# Fitting a helical minibinder to an aromatic surface on a DUF4136 protein

Exposed aromatic side chains offer a binder plenty of greasy surface, but covering them without burying an unpaired charge or polar group takes a close fit. That was the problem posed by this site on a DUF4136 domain-containing protein from Hymenobacter.

Target sequence: MKLLLPALALTAAGLTGCISTRTAPLPADGAAQVYFTRLPERPYRELAYVEATGNAFTTRPQLLRKLQQQQARLQGDALVQVRYDFVFWWPHAGAVVVKYQ

Starting binder, 80 residues: MSEEEIREDFRWLMEGFKAGFLEIKRLRRNGLLPPGLEGAVEEFKRDLRAFYRQYPRYKRFAPPEEAEEFEELVREALAQ

In silico complex, binder last:
């Protein structure tokens, strides 16, 4: 049941959105703790799984901002396993909010 | 609407419509499109039309073969 279509769509969306063509340096300070494939190297516990769904024009940065609002409300320190995909044709994102120990 | 954010994600949004249309066709082929999902098909077409109104502004940010494929999708989806 968790087979080909969701995995392929998630993989493609993740690779395109996270890793793809960006060559610019990451922000050095004040950057949000957002993890797509790697995990934080410090100990943490998971607080919640959070999601955001958009409309037909919602972009990945807009989805990330919605997830970060949920992270802030939960007083979490980072988002891990951030993924972008679609529910039907609607932009969607999910992540786990974590708290450092 | 953030024009820069849409420009950067234009191809990704097109993939969303492609995936959605393929799923609609799959459900129809398998007889799994109940009356409640007919409303979803009309919503898909409404969203696709709204997206396509902006498409000429952003088309140049996609490779020509992706643009041609999407335009065929639009023609097929809106013809039904």
């Amino acid at each position: 049941m968790k087979l080909l279509l969701p995995a392929l769509a998630l993989t493609a969306a993740g690779l395109t959105g996270c890793i793809s063509t960006r060559t610019a340096p990451l922000p050095a300070d004040g950057a949000a703790q957002v993890y797509f494939t790697r995990l934080p190297e410090r100990p943490y516990r998971e607080l919640a799984y959070v999601e955001a769904t958009g409309n037909a024009f919602t972009t990945r940065p807009q989805l990330l901002r919605k997830l970060q609002q949920q992270q802030a409300r939960l007083q979490g320190d980072a988002l891990v396993q951030v993924r972008y995909d679609f529910v039907f044709w609607w932009p969607h994102a999910g992540a786990v909010v974590v708290k450092y120990q | 609407m953030s024009e820069e954010e849409i420009r950067e994600d234009f191809r990704w949004l097109m993939e969303g419509f492609k995936a959605g249309f393929l799923e609609i066709k799959r459900l129809r082929r398998n007889g799994l499109l109940p009356p409640g999902l007919e409303g979803a098909v009309e919503e898909f077409k409404r969203d696709l039309r709204a997206f396509y109104r902006q498409y000429p502004r952003y088309k140049r940010f996609a490779p020509p073969e992706e643009a041609e494929e999407f335009e065929e999708l639009v023609r097929e989806a809106l013809a039904q």

The binder's first two helices faced target F57, F86, F88 and W89, with target R60 supplying a positive charge alongside. Every structure and outcome here came from a prediction model, and nothing was measured in an assay. Each variant was built on the template, meaning the best design up to that point. Residues belong to the binder unless marked as the target's.

## 1. I6E and D47N

I6, on helix 1, grazed target T59, while D47, on helix 2, lay against target A56 and hydrogen-bonded to target W89. Predicted binding fell far below the template's, and no reliable pose emerged. Asparagine may have been a poorer acceptor for the tryptophan NH, though the new charge at position 6 could also have been responsible.

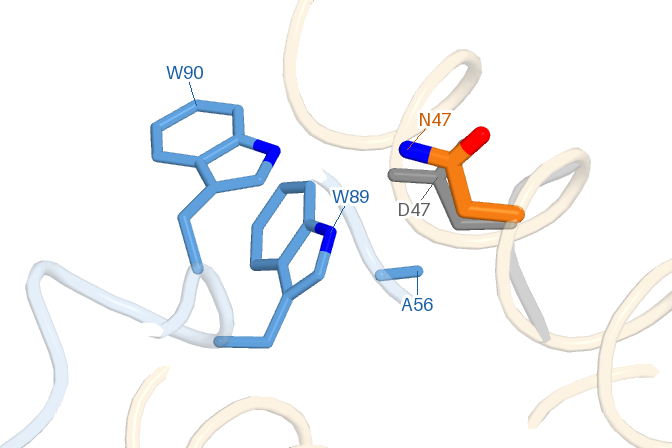
D47N laid onto the template's pose near target A56, W89 and W90, with the old side chain gray, the new one orange and target residues blue. Throughout, dashed lines are the polar contacts of just the one model drawn; the text counts only contacts that most of the models share.

## 2. E8K and A50R

E8 brushed target R22 and R60, and A50 rested on target F57. By the model's reckoning, this variant bound about as well as the template. K8 hydrogen-bonded to target R60 through its own backbone, which needs no particular side chain, and R50 kept the contact with target F57.

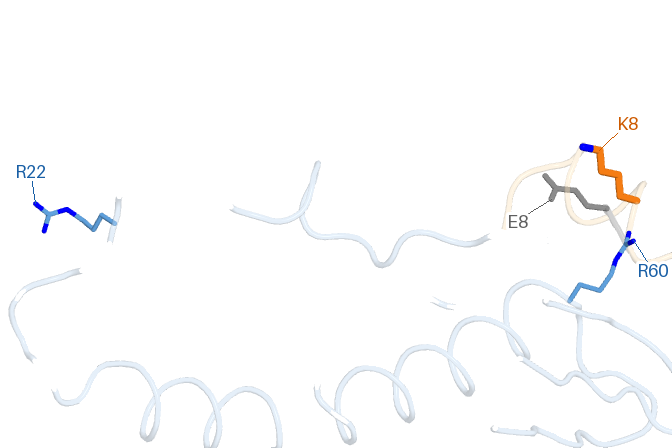
E8K beside target R22 and R60.

## 3. F17Y and F44V

F17 and F44 met target W89 from different helices, with F17 also touching target A56. With both swaps included, the binder was expected to underperform badly. The model could not place it confidently. Adding a hydroxyl to one ring and removing the other plausibly spoiled the pocket around the tryptophan.

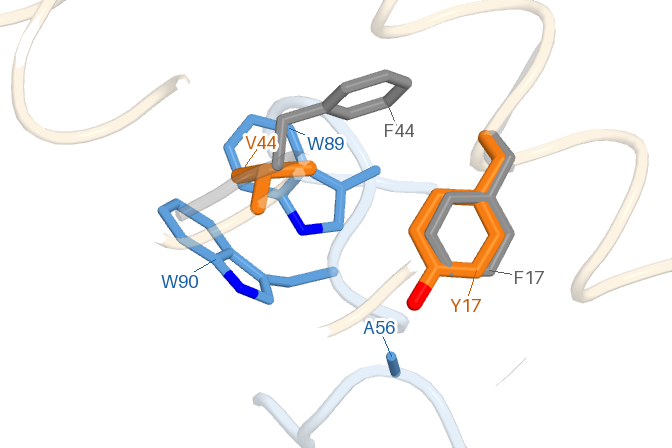
F17Y and F44V laid onto the template's pose near target A56, W89 and W90.

## 4. W12F and E23R

W12 sat among target R60, L63, Y84, F86 and P91, and E23 leaned on target F88. The computed direction for binding was upward, and this variant became the template.

In a shifted pose, F12 kept those neighbors and added target T59, R23 stayed on target F88, and E15 reached target F86. D9 lost its salt bridge to target R60, and A50 left target F57. The smaller ring may have seated better, or arginine may have suited the aromatic neighbor better than glutamate did.

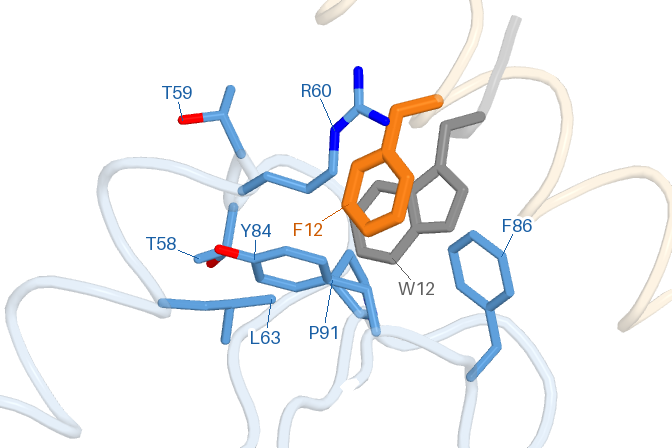
W12F among target T59, R60, L63, Y84, F86 and P91.

## 5. F12V and E43D

F12 now filled that hollow between target R60 and F86, while E43 touched target W89. Shortening both was predicted to impair engagement severely. No trustworthy pose remained. Valine probably could not span the hollow, although the shorter acid may have contributed.

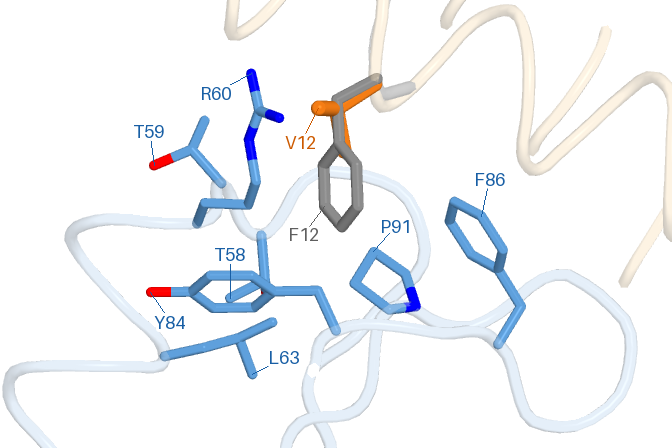
F12V laid onto the template's pose near target R60, Y84, F86 and P91.

## 6. D9E and E43L

D9 touched only target T59, and E43 still lay against target W89. The prediction was a gain over the template, and both swaps were carried forward.

The pose moved, and F12 lost target L63. E9 contacted target T59, R60 and P61, forming both a salt bridge to that arginine and a hydrogen bond to its backbone. L43 covered target W89 and W90. An extra methylene apparently gave the acid the reach it needed, while leucine removed a charge from an aromatic surface. Either could have driven the gain.

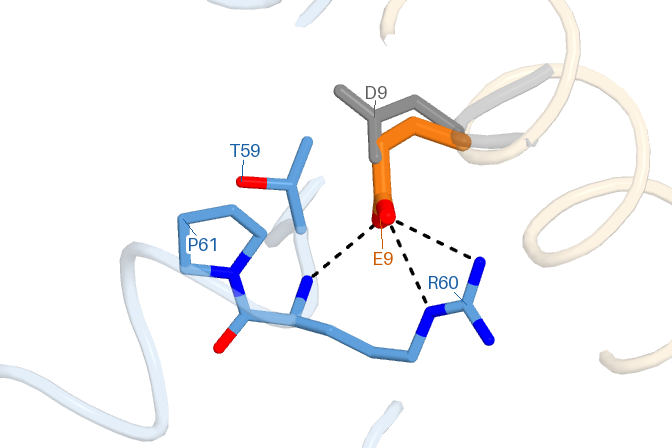
D9E near target T59, R60 and P61, with the old binder laid onto the new pose.

## 7. E8Q and F44A

E8 hydrogen-bonded through its backbone to target R60, and F44 pressed on target W89. The model judged this variant a far weaker binder and found no convincing pose. Since position 8 had tolerated lysine, losing the F44 ring was the likelier cause.

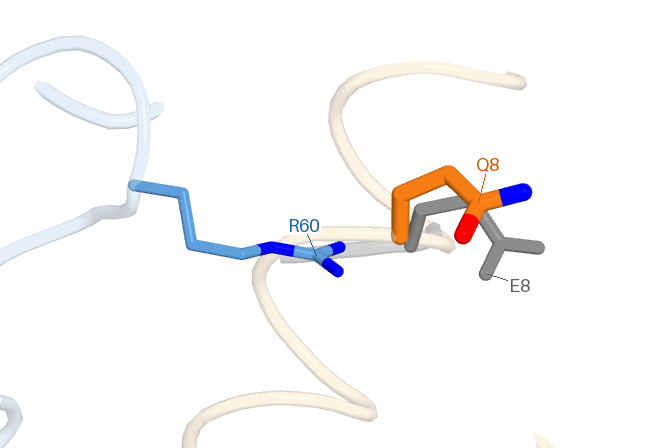
E8Q laid onto the template's pose beside target R60.

## 8. M1Q and F12Y

M1, in the terminal loop, had no stable partner, whereas F12 contacted target R60, Y84, F86 and P91. With these swaps, the binder was expected to fall well short of the template. Its placement became uncertain. I suspect the hollow had no place for a hydroxyl at the ring's tip, though tyrosine was never tried alone.

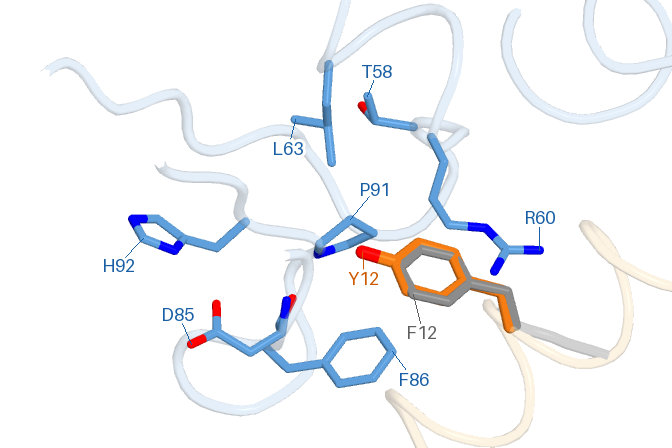
F12Y laid onto the template's pose near target R60, D85, F86, P91 and H92.

## 9. A19V and Y58M

A19, on helix 1, skimmed target F86 and F88, and Y58, on helix 2, just reached target L5. Predicted binding rose, making this the new template.

V19 settled on target F86, while M58 made no lasting contact. As the pose adjusted, R23 traded its packing on target F88 for hydrogen bonds to the backbone of target F86 and F88. Valine's added bulk and those bonds offered a reasonable explanation, but an indirect effect of M58 remained possible.

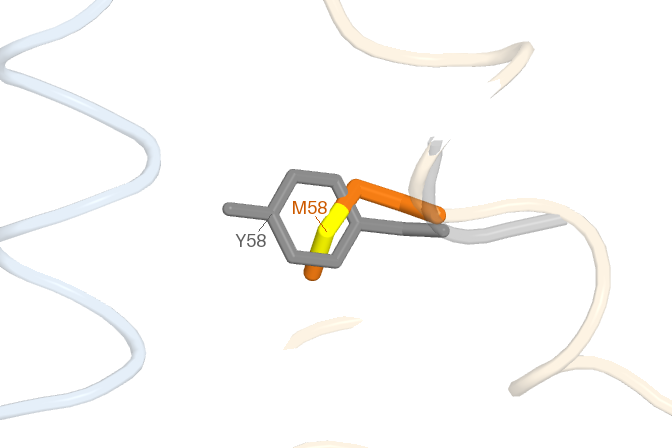
Y58M with the old binder laid onto the new pose and no target residue close enough to draw.

## 10. A40I and V41A

On helix 2, A40 lightly touched target W89, and V41 had no regular partner. Modelled engagement was preserved, so the template stayed. I40 reached target F88 and W89, and D47 packed against the latter in a shifted pose, but the extra contact brought no evident benefit.

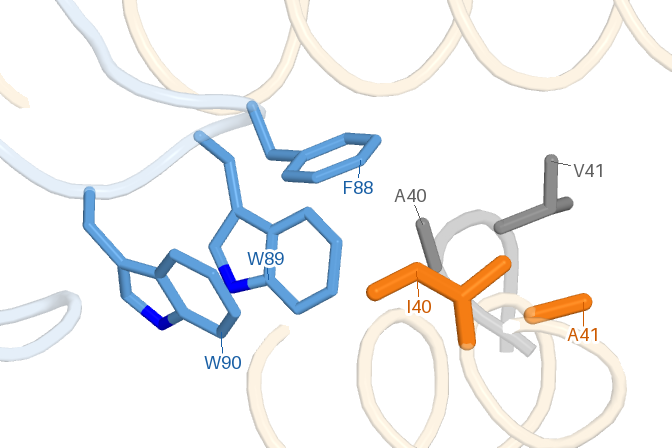
A40I and V41A near target F88, W89 and W90.

## 11. E8D and A40I

E8 held its backbone bond to target R60, and A40 sat at the fringe of target W89. The computed result was parity with the template. D8 kept the bond, I40 again covered target F88 and W89, and I24 joined it on the tryptophan. This edge seemed to accept more bulk without needing it.

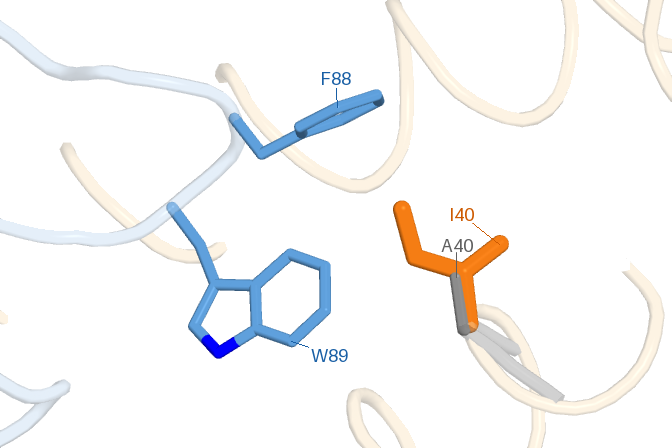
A40I near target F88 and W89, with the old binder laid onto the new pose.

## 12. E5K and F17Y

E5 had no persistent contact in this template, while F17 bridged target A56 and W89. By the model's estimate, the variant bound much more weakly. K5 also made no steady contact, Y17 retained only target W89, and V19 slipped off target F86. This second setback involving F17Y suggested that the hydroxyl fitted poorly, although it never appeared alone.

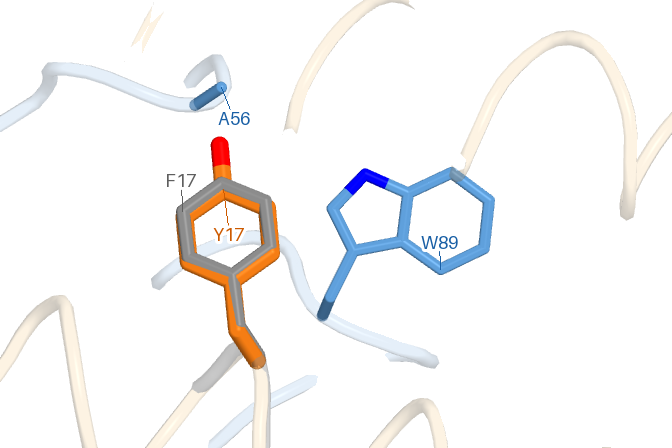
F17Y near target A56 and W89, with the old binder laid onto the new pose.

## 13. E38R and A40I

E38, on helix 2, did not steadily engage the target, and A40 only skirted target W89. The pair was expected to track the template closely. R38 found no partner, and I40 once more met target F88 and W89. With three different companions, isoleucine had now left the prediction essentially unchanged.

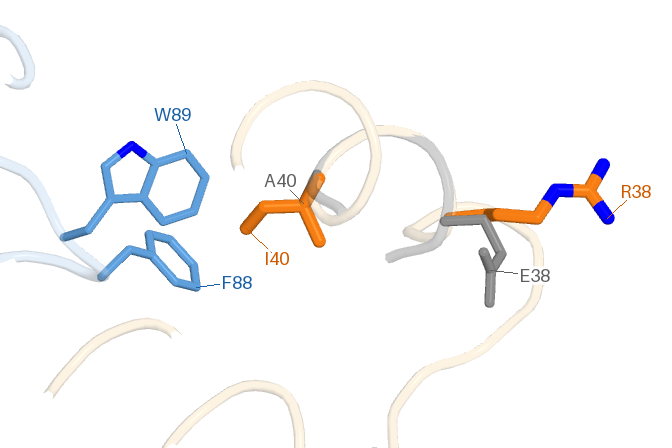
A40I and E38R with target F88 and W89, the old binder laid onto the new pose.

## 14. E5V and R53F

Neither E5 on helix 1 nor R53 on helix 2 had a consistent target contact. Computed binding moved in neither direction. The pose shifted, but V5 and F53 stayed unengaged, so their greasier side chains presumably had nothing to cover.

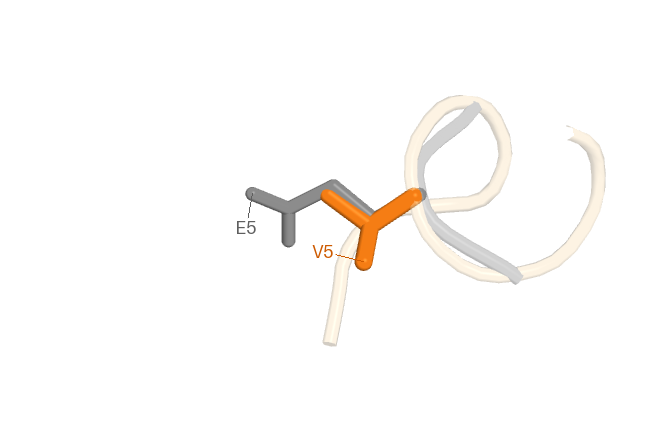
E5V with the old binder laid onto the new pose and no target residue close enough to draw.

## 15. E15K and F51L

E15 lay against target F86, and F51 against target F57. These swaps were predicted to impair engagement. Both new residues kept the same partners, and D47 gained target F57, so the contacts did not explain the loss. Weaker ring packing and the charge reversal were both candidates.

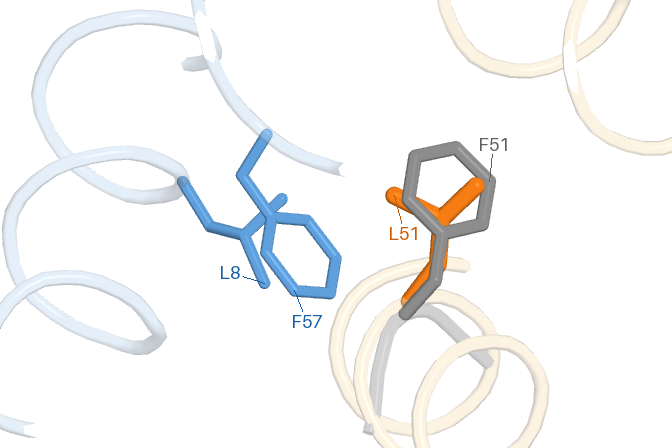
F51L near target L8 and F57, with the old binder laid onto the new pose.

## 16. L43F and D47S

L43 covered target W89, while D47 hydrogen-bonded to it and touched target A56. The prediction was a large loss relative to the template. F43 contacted target W89 and W90, but S47 lost the hydrogen bond and scarcely reached either former partner. That missing bond was my main suspect, though the bulkier F43 may also have disturbed the pose.

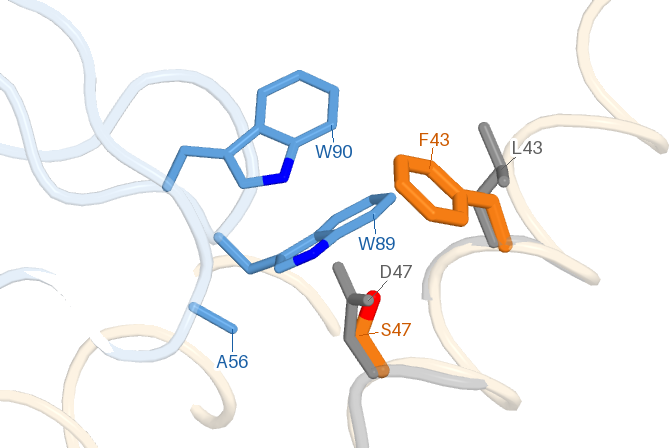
D47S and L43F near target A56, W89 and W90, with the old binder laid onto the new pose.

## What the target wants

The best design was variant 9, carrying D9E, W12F, A19V, E23R, E43L and Y58M. It had a confidently modelled interface and was predicted to bind far better than the starting design.

Final sequence: MSEEEIREEFRFLMEGFKVGFLRIKRLRRNGLLPPGLEGAVELFKRDLRAFYRQYPRMKRFAPPEEAEEFEELVREALAQ

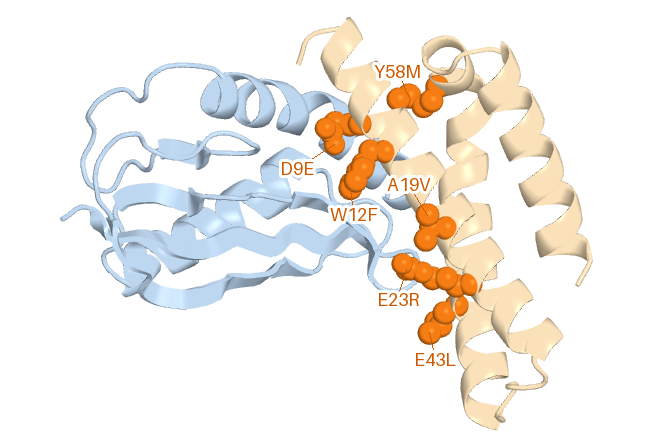
The final complex, with the target pale blue, the binder pale orange and side chains that differ from the start as orange spheres.

Because swaps came in pairs, the preferences at individual positions are inferences. On helix 1, the predictions favored a glutamate at 9 long enough to reach target R60, phenylalanine at 12 among target Y84, F86 and P91, valine at 19 against target F86, and arginine at 23 to bond with the target backbone. Around target W89, they favored F17, L43 and F44 as a nonpolar cradle, with D47 accepting a hydrogen bond. L13 and F51 covered target F57.

The predictions argued against tyrosine at 12 or 17, small side chains at 12 or 44, replacing D47, and combining E15K with F51L. Extra hydrophobic bulk at 5, 40 or 53 appeared to buy nothing.